The target is a DNA-binding helix-turn-helix protein from Abiotrophia defectiva.

Target sequence: MLKDDHSVGSNIRDIREQLGISKVGLAERIGIHRNAVAKIESGERKLNQKGLKVFARALGVTVQDILAGI

Starting nanobody binder, numbered sequentially along the chain: QVQLVESGGGLVQAGGSLRLSCAASGATFSIAVMTWFRQAPGKEREFVAAVLIGSGATTYLPSVKGRFTISRDNAKNTVYLQMSSLKPEDTAVYYCGGAIRFRSRKAEGYDYWGQGTQVTVSS

The predicted pose of the binder on its target:
């Protein structure tokens, strides 16, 4: 869970929570299972460039927002 | 180094409006989120509103949603909090916080702070 406080996954989680979006809600926006969102947020599963764009769009933010501080 | 300076506070009657400003200077390109917090006497700092610098996405404390609007003027490196329909319970010192990355709505997640501006709402 907290393997890397400056990871893409932790930034996604922090943004999602700050914007008030549930994990299930994010999963629905993307069209994946909430377990996949959980694995991405924990860093267990990595995103490529396409995945970063998908998550940014679903959150209503930019890839730069997701990469902040990394 | 980033410096944040709040202004615009004052005394206002219930139902009134105020606009707070937070002017940022220094290495401001590193800031990912700007947030207003408030602190009433004897209480902890409370999240009020945040704006993500890259996207402009905003989020609000539920009790101020619809009454307060956070915005940013990129040309002036200034973040505003437009407050309307003010209530006595909004009385607090309002602080502008800046963070290099998103951590939480808690004050501990912020890297830079202003000195605060007092807002007093009289009945």
């Amino acid at each position: 869970m907290l393997k890397d406080d400056h990871s893409v996954g932790s930034n996604i989680r922090d943004i999602r929570e700050q914007l008030g979006i549930s994990k299930v809600g994010l999963a629905e926006r993307i069209g994946i299972h909430r377990n996949a969102v959980a694995k991405i947020e924990s860093g267990e599963r990595k995103l490529n460039q396409k995945g970063l764009k998908v998550f940014a769009r679903a959150l209503g933010v930019t890839v730069q927002d997701i990469l902040a501080g990394i | 180094q980033v410096q944040l300076v709040e202004s615009g506070g004052g005394l206002v009657q219930a139902g009134g409006s105020l606009r707070l400003s937070c002017a940022a200077s220094g290495a401001t390109f590193s800031i990912a989120v700007m947030t207003w917090f408030r602190q009433a006497p004897g209480k902890e700092r409370e999240f009020v509103a945040a704006v993500l610098i890259g996207s402009g996405a905003t989020t609000y404390l539920p009790s101020v949603k619809g009454r307060f609007t956070i915005s940013r003027d990129n040309a002036k490196n200034t973040v505003y909090l437009q407050m309307s329909s003010l209530k006595p319970e909004d009385t607090a010192v309002y602080y502008c916080g800046g963070a290099i990355r998103f951590r939480s709505r808690k004050a501990e997640g912020y890297d830079y702070w202003g000195q605060g501006t007092q807002v007093t709402v009289s009945s």

All structures and binding effects here are model predictions, so experiments might show something different.

## Trial 1: S55T

Would S55T strengthen the binder's predicted grip? No, the modelled grip weakens. The binder's S55, in CDR2, packs against target V61 and hydrogen-bonds to target D65 through both backbone and side chain. Threonine keeps the hydroxyl but adds a methyl group that may crowd this spot, though the variant cannot be placed reliably.

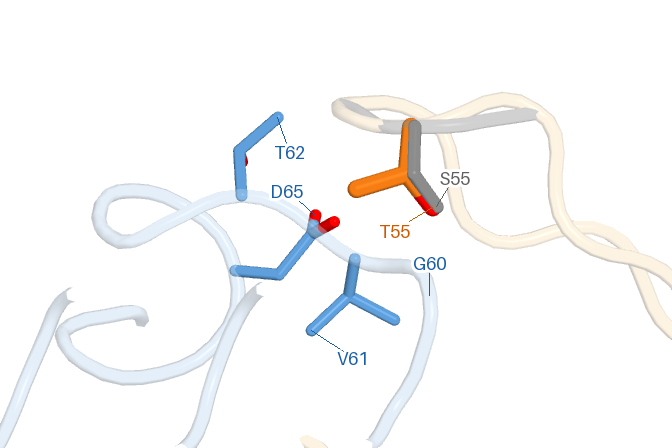
S55T is overlaid on the parent's pose near V61 and D65, with the old side chain gray, the new one orange and target residues blue. Only one of the repeated predictions is pictured each time, with dashes for its possible hydrogen bonds; the text goes by what most predictions agree on, which may be fewer bonds.

## Trial 2: S55Q

Does S55Q do anything to predicted binding? Yes, it weakens it. Glutamine can donate hydrogen bonds, but its amide sits farther from the backbone than serine's hydroxyl and may overshoot target D65. Its actual contacts are uncertain.

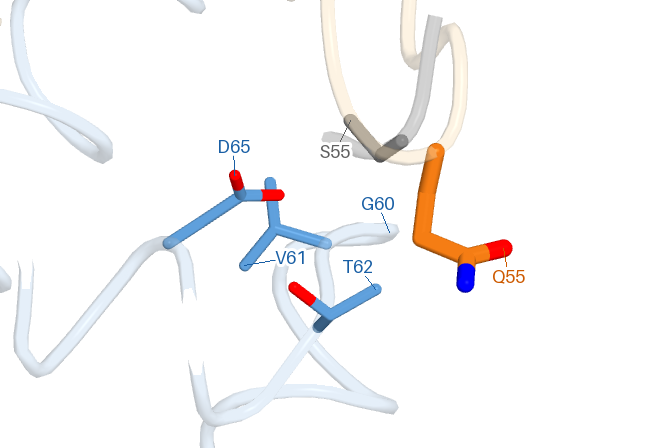
S55Q is shown with target G60, V61, T62 and D65.

## Trial 3: A32S

Should we expect A32S to boost binding? No, expect about the same. The binder's A32, in CDR1, only grazes target A68, so an added hydroxyl may have little to engage. The variant's pose is uncertain, and the parent sequence stays.

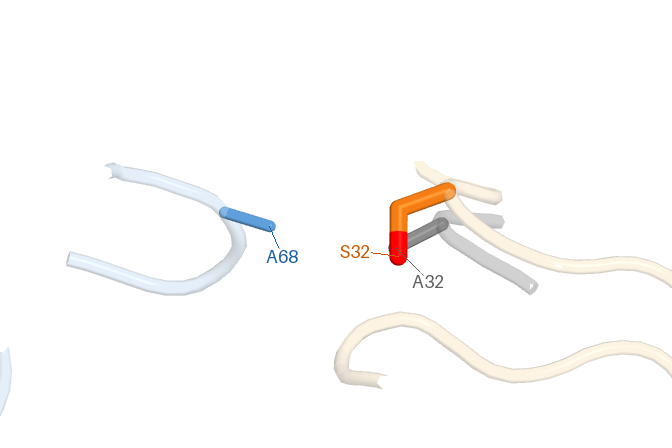
A32S is shown with target A68.

## Trial 4: T35I

Is the computed effect of T35I on affinity enhancing, neutral or detrimental? Detrimental. The binder's T35, at the end of CDR1, makes only slight contact with target Q18. Isoleucine replaces its hydroxyl with hydrocarbon bulk, but with no dependable pose, the contacts do not explain the decline.

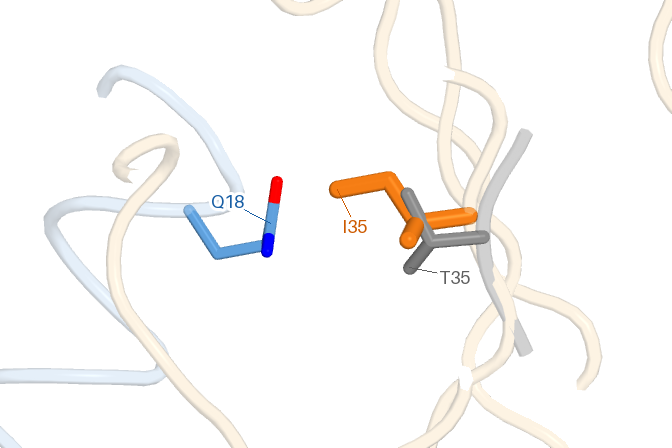
T35I is shown with target Q18.

## Trial 5: S55R

Does S55R bring stronger predicted binding than the parent sequence? No, predicted binding weakens. Arginine could in principle pair with the negative charge of target D65, yet no convincing arrangement emerges. Its long side chain probably fits poorly where serine sits close against the target.

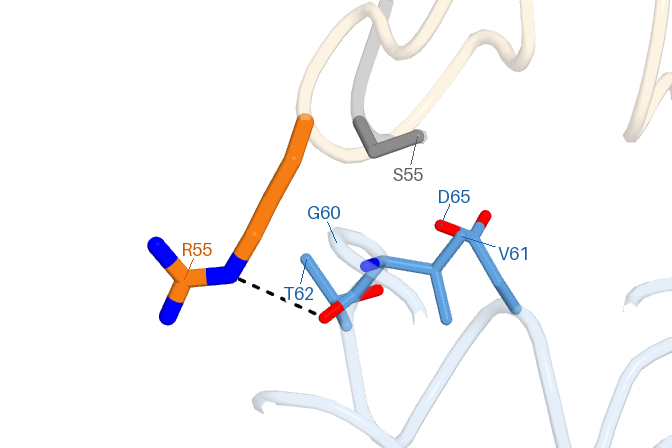
S55R is shown with target G60, V61, T62 and D65.

## Trial 6: V33I/F102L

Is the V33I/F102L variant predicted to bind more tightly or more loosely than the parent sequence? More loosely. The binder's V33, in CDR1, brushes target Q18, while its F102, in CDR3, rests against target D14, I15 and D65. Leucine may cover that surface less well than an aromatic ring, but the pose is unresolved and either substitution could be responsible.

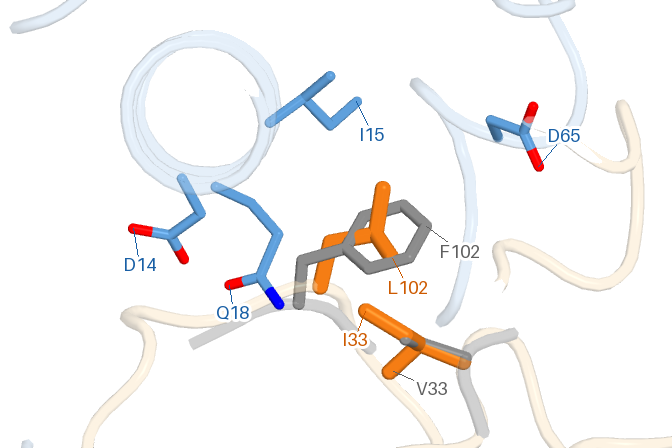
V33I/F102L is shown with target D14, I15, Q18 and D65.

## Trial 7: S55H/S104Q

Would S55H/S104Q strengthen the modelled grip? No, it weakens it. Histidine puts a ring in place of the small hydroxyl that bonds to target D65. Glutamine lengthens the binder's position 104, in CDR3, where serine only skims target Q18. Crowding at either site is plausible, but no trustworthy pose settles it.

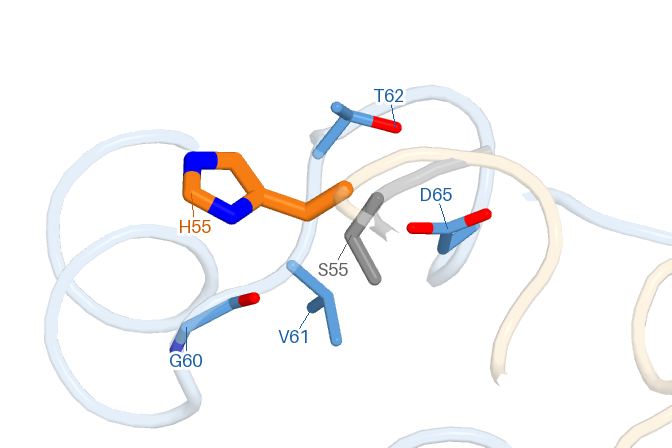
S55H is shown with target G60, V61, T62 and D65.

## Trial 8: S55V

Does S55V affect computed binding at all? Yes, it weakens it. Valine might seem a good hydrophobic partner for target V61, but it is branched and has no hydroxyl to offer target D65. Both features may count against it, although its placement is unclear.

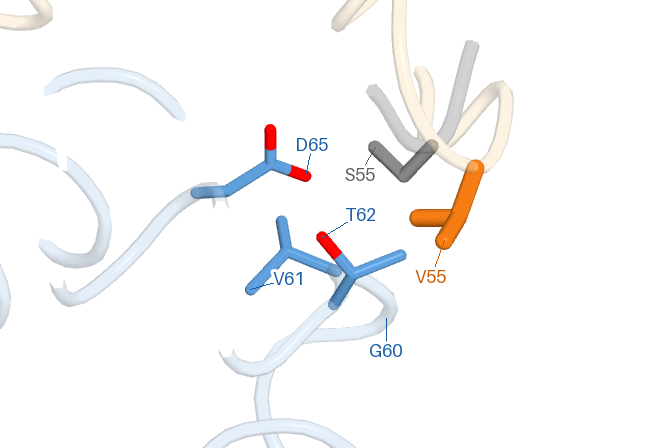
S55V is shown with target G60, V61, T62 and D65.

## Trial 9: S55N/A57L

Should we expect a boost in binding from S55N/A57L? No, expect a decline. Asparagine changes the reach of the group facing target D65. Leucine enlarges the binder's A57, a CDR2 residue in light contact with target L19, G60 and V61. The new contacts are unknown, though the earlier trials make position 55 a likely contributor.

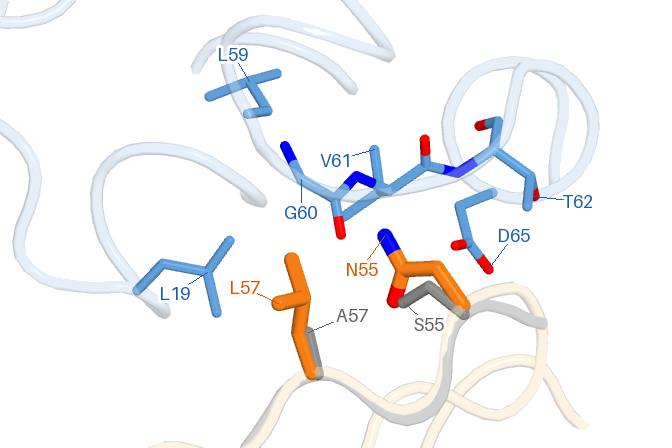
S55N/A57L is overlaid on the parent's pose near target L19, G60, V61 and D65.

## Trial 10: S55D/A57S

How does S55D/A57S rate for predicted affinity: enhancing, neutral or detrimental? Detrimental. Aspartate replaces a hydrogen-bond donor with a negative charge beside target D65, while serine adds polarity near target L19 and V61. Either could be unfavorable, and the model finds no reliable pose.

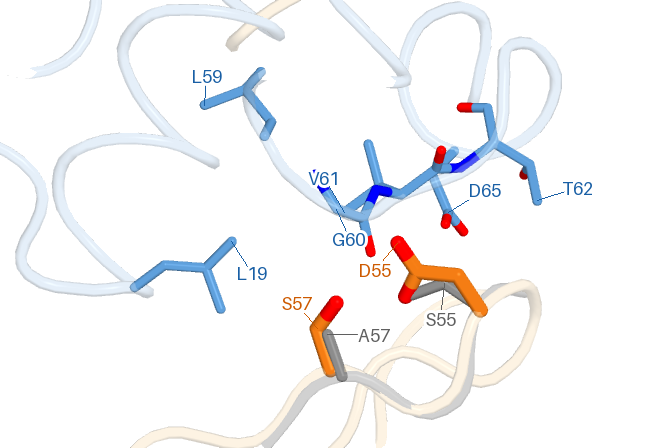
S55D/A57S is overlaid on the parent's pose near target L19, G60, V61 and D65.

## Trial 11: G54S/S104G

Does G54S/S104G bring about stronger binding than the parent sequence? Yes, stronger binding is predicted. In CDR2, the binder's G54 offers only a backbone hydrogen bond to target D65. S54 instead hydrogen-bonds to target T62 and Q64 and packs against Q64, both polar partners suited to a hydroxyl.

In CDR3, G104 turns a glancing contact with target Q18 into a backbone hydrogen bond, perhaps because glycine lets the loop bend more freely. The binder's R101 also gains a hydrogen bond to target H6. Neither substitution can take the credit alone, and both enter the parent sequence.

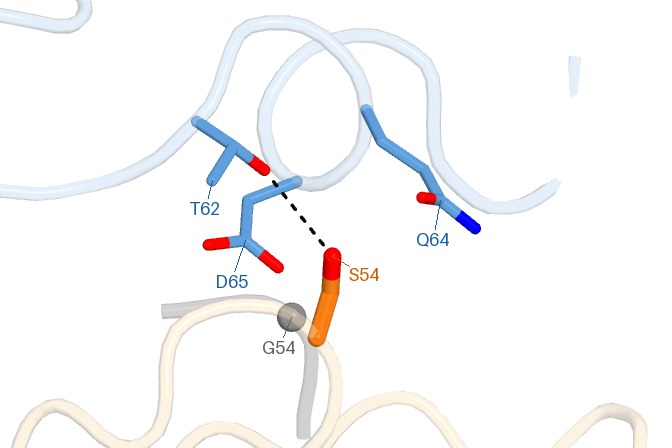
G54S is shown with target T62, Q64 and D65.

## Trial 12: T35L/L52H

Does the model have T35L/L52H binding more tightly or more loosely than the new parent sequence? Far more loosely. The binder's T35 lies at the fringe of target Q18, and its L52, in CDR2, lightly touches target I15, Q18, V61 and D65. A polar histidine may suit that partly hydrophobic patch poorly. However, a hydrophobic replacement at 35 also lowered predicted binding in trial 4, and this variant has no credible pose, so the cause remains open.

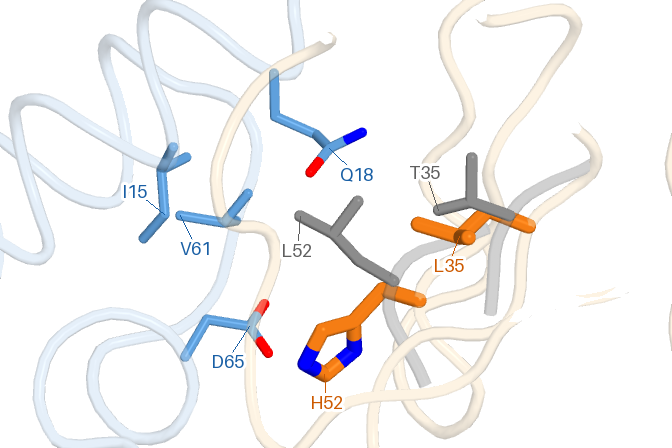
T35L/L52H is overlaid on the parent's pose near target I15, Q18, V61 and D65.

## Trial 13: E108L/G109L

Would E108L/G109L tighten the predicted grip? No, it loosens it. Neither of these binder CDR3 positions keeps a steady contact with the target, before or after. Elsewhere, the binder's S54 loses its hydrogen bond to target Q64. Removing a charge and a flexible glycine may reshape the loop, but the contacts give no clear explanation.

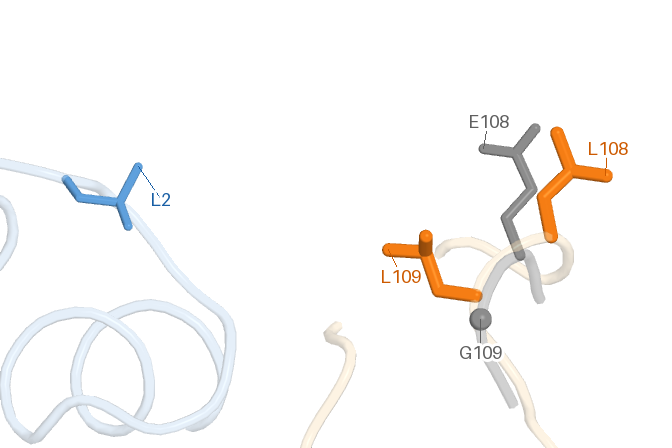
E108L/G109L is shown with target L2.

## Trial 14: G109Y

Does G109Y do anything to modelled binding? Yes, it strengthens it greatly. Like the glycine it replaces, Y109 has no lasting contact with the target, but packing changes elsewhere. The binder's L52 now packs against target D65, S54 against T62, and R101 against A68. Meanwhile, the binder's T59 loses its packing on target L19, and F102 its packing on D14 and D65.

Tyrosine may act indirectly by favoring a different CDR3 shape, though the contacts do not establish this. G109Y joins the parent sequence.

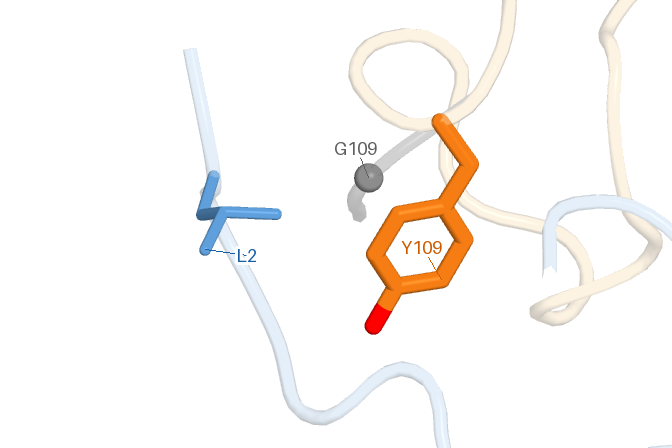
G109Y is shown with target L2.

## Trial 15: S55D

Should we expect S55D to boost binding in this parent sequence? No, expect a steep decline. The binder's S55 still packs against target V61 and hydrogen-bonds to D65, and here aspartate is tested without A57S. No firm pose results. As with the other replacements, losing serine's compact donor probably matters, and repulsion from D65 may add to the cost.

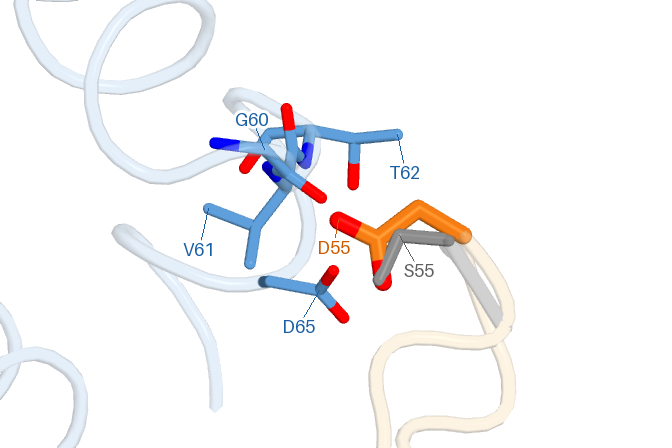
S55D is overlaid on the parent's pose near target V61, T62 and D65.

## Trial 16: S54N/R101Y

Is S54N/R101Y enhancing, neutral or detrimental for computed affinity? Strongly detrimental. The binder's N54 keeps the hydrogen bond to target T62, but trades packing on T62 and Q64 for packing and a hydrogen bond with D65. In CDR3, Y101 lies against target H6 and G69, where arginine packed against A68.

The whole binder shifts. Its V33 gains contact with target Q18, and its L52 and T59 with L19, but L52 leaves D65 and S55 loses its hydrogen bonds to D65. The new contacts apparently cannot replace that anchor, and either substitution could drive the shift.

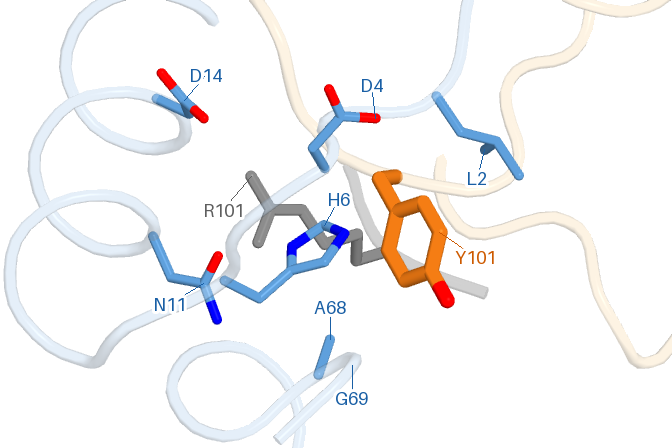
R101Y is shown with nearby target residues including H6, D14, A68 and G69.

## What this target wants

The best design carries G54S/S104G/G109Y. It is predicted to bind far better than the start, with a confidently modelled interface.

Final sequence: QVQLVESGGGLVQAGGSLRLSCAASGATFSIAVMTWFRQAPGKEREFVAAVLISSGATTYLPSVKGRFTISRDNAKNTVYLQMSSLKPEDTAVYYCGGAIRFRGRKAEYYDYWGQGTQVTVSS

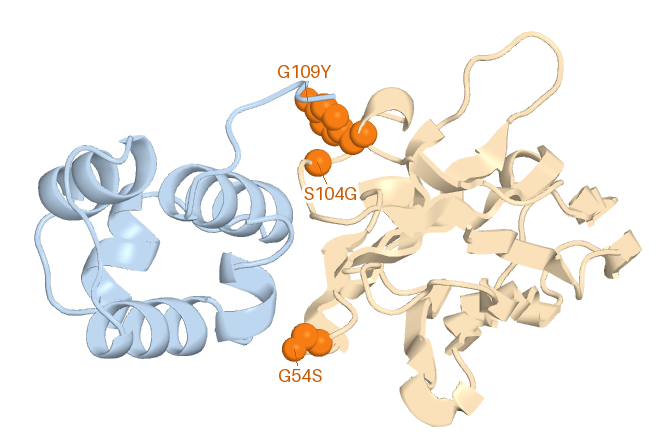
The final complex shows the target in pale blue, the binder in pale orange and the side chains of G54S/S104G/G109Y as orange spheres.

The predictions favor small hydroxyl side chains in CDR2. The binder's S55 packs against target V61 and hydrogen-bonds to D65, and every variant replacing it fares worse, even threonine. Beside it, S54 engages target T62 and Q64, while L52 supplies hydrophobic bulk against D65.

Target Q18 is the other focus. The binder's T59 hydrogen-bonds to its backbone, R105 hydrogen-bonds to it and packs against it, and the aromatic F102 covers both Q18 and I15. The binder's R101 packs against target A68. The predictions also favor glycine at binder position 104, tested only alongside G54S, and tyrosine at 109, whose benefit appears indirect.

The computed results argue against bulk, branching or charge at binder position 55, larger hydrophobic residues at 35, and changes that pull CDR2 away from target D65. They also disfavor replacing L52, R101 or F102, though less certainly, since each was changed only as part of a pair.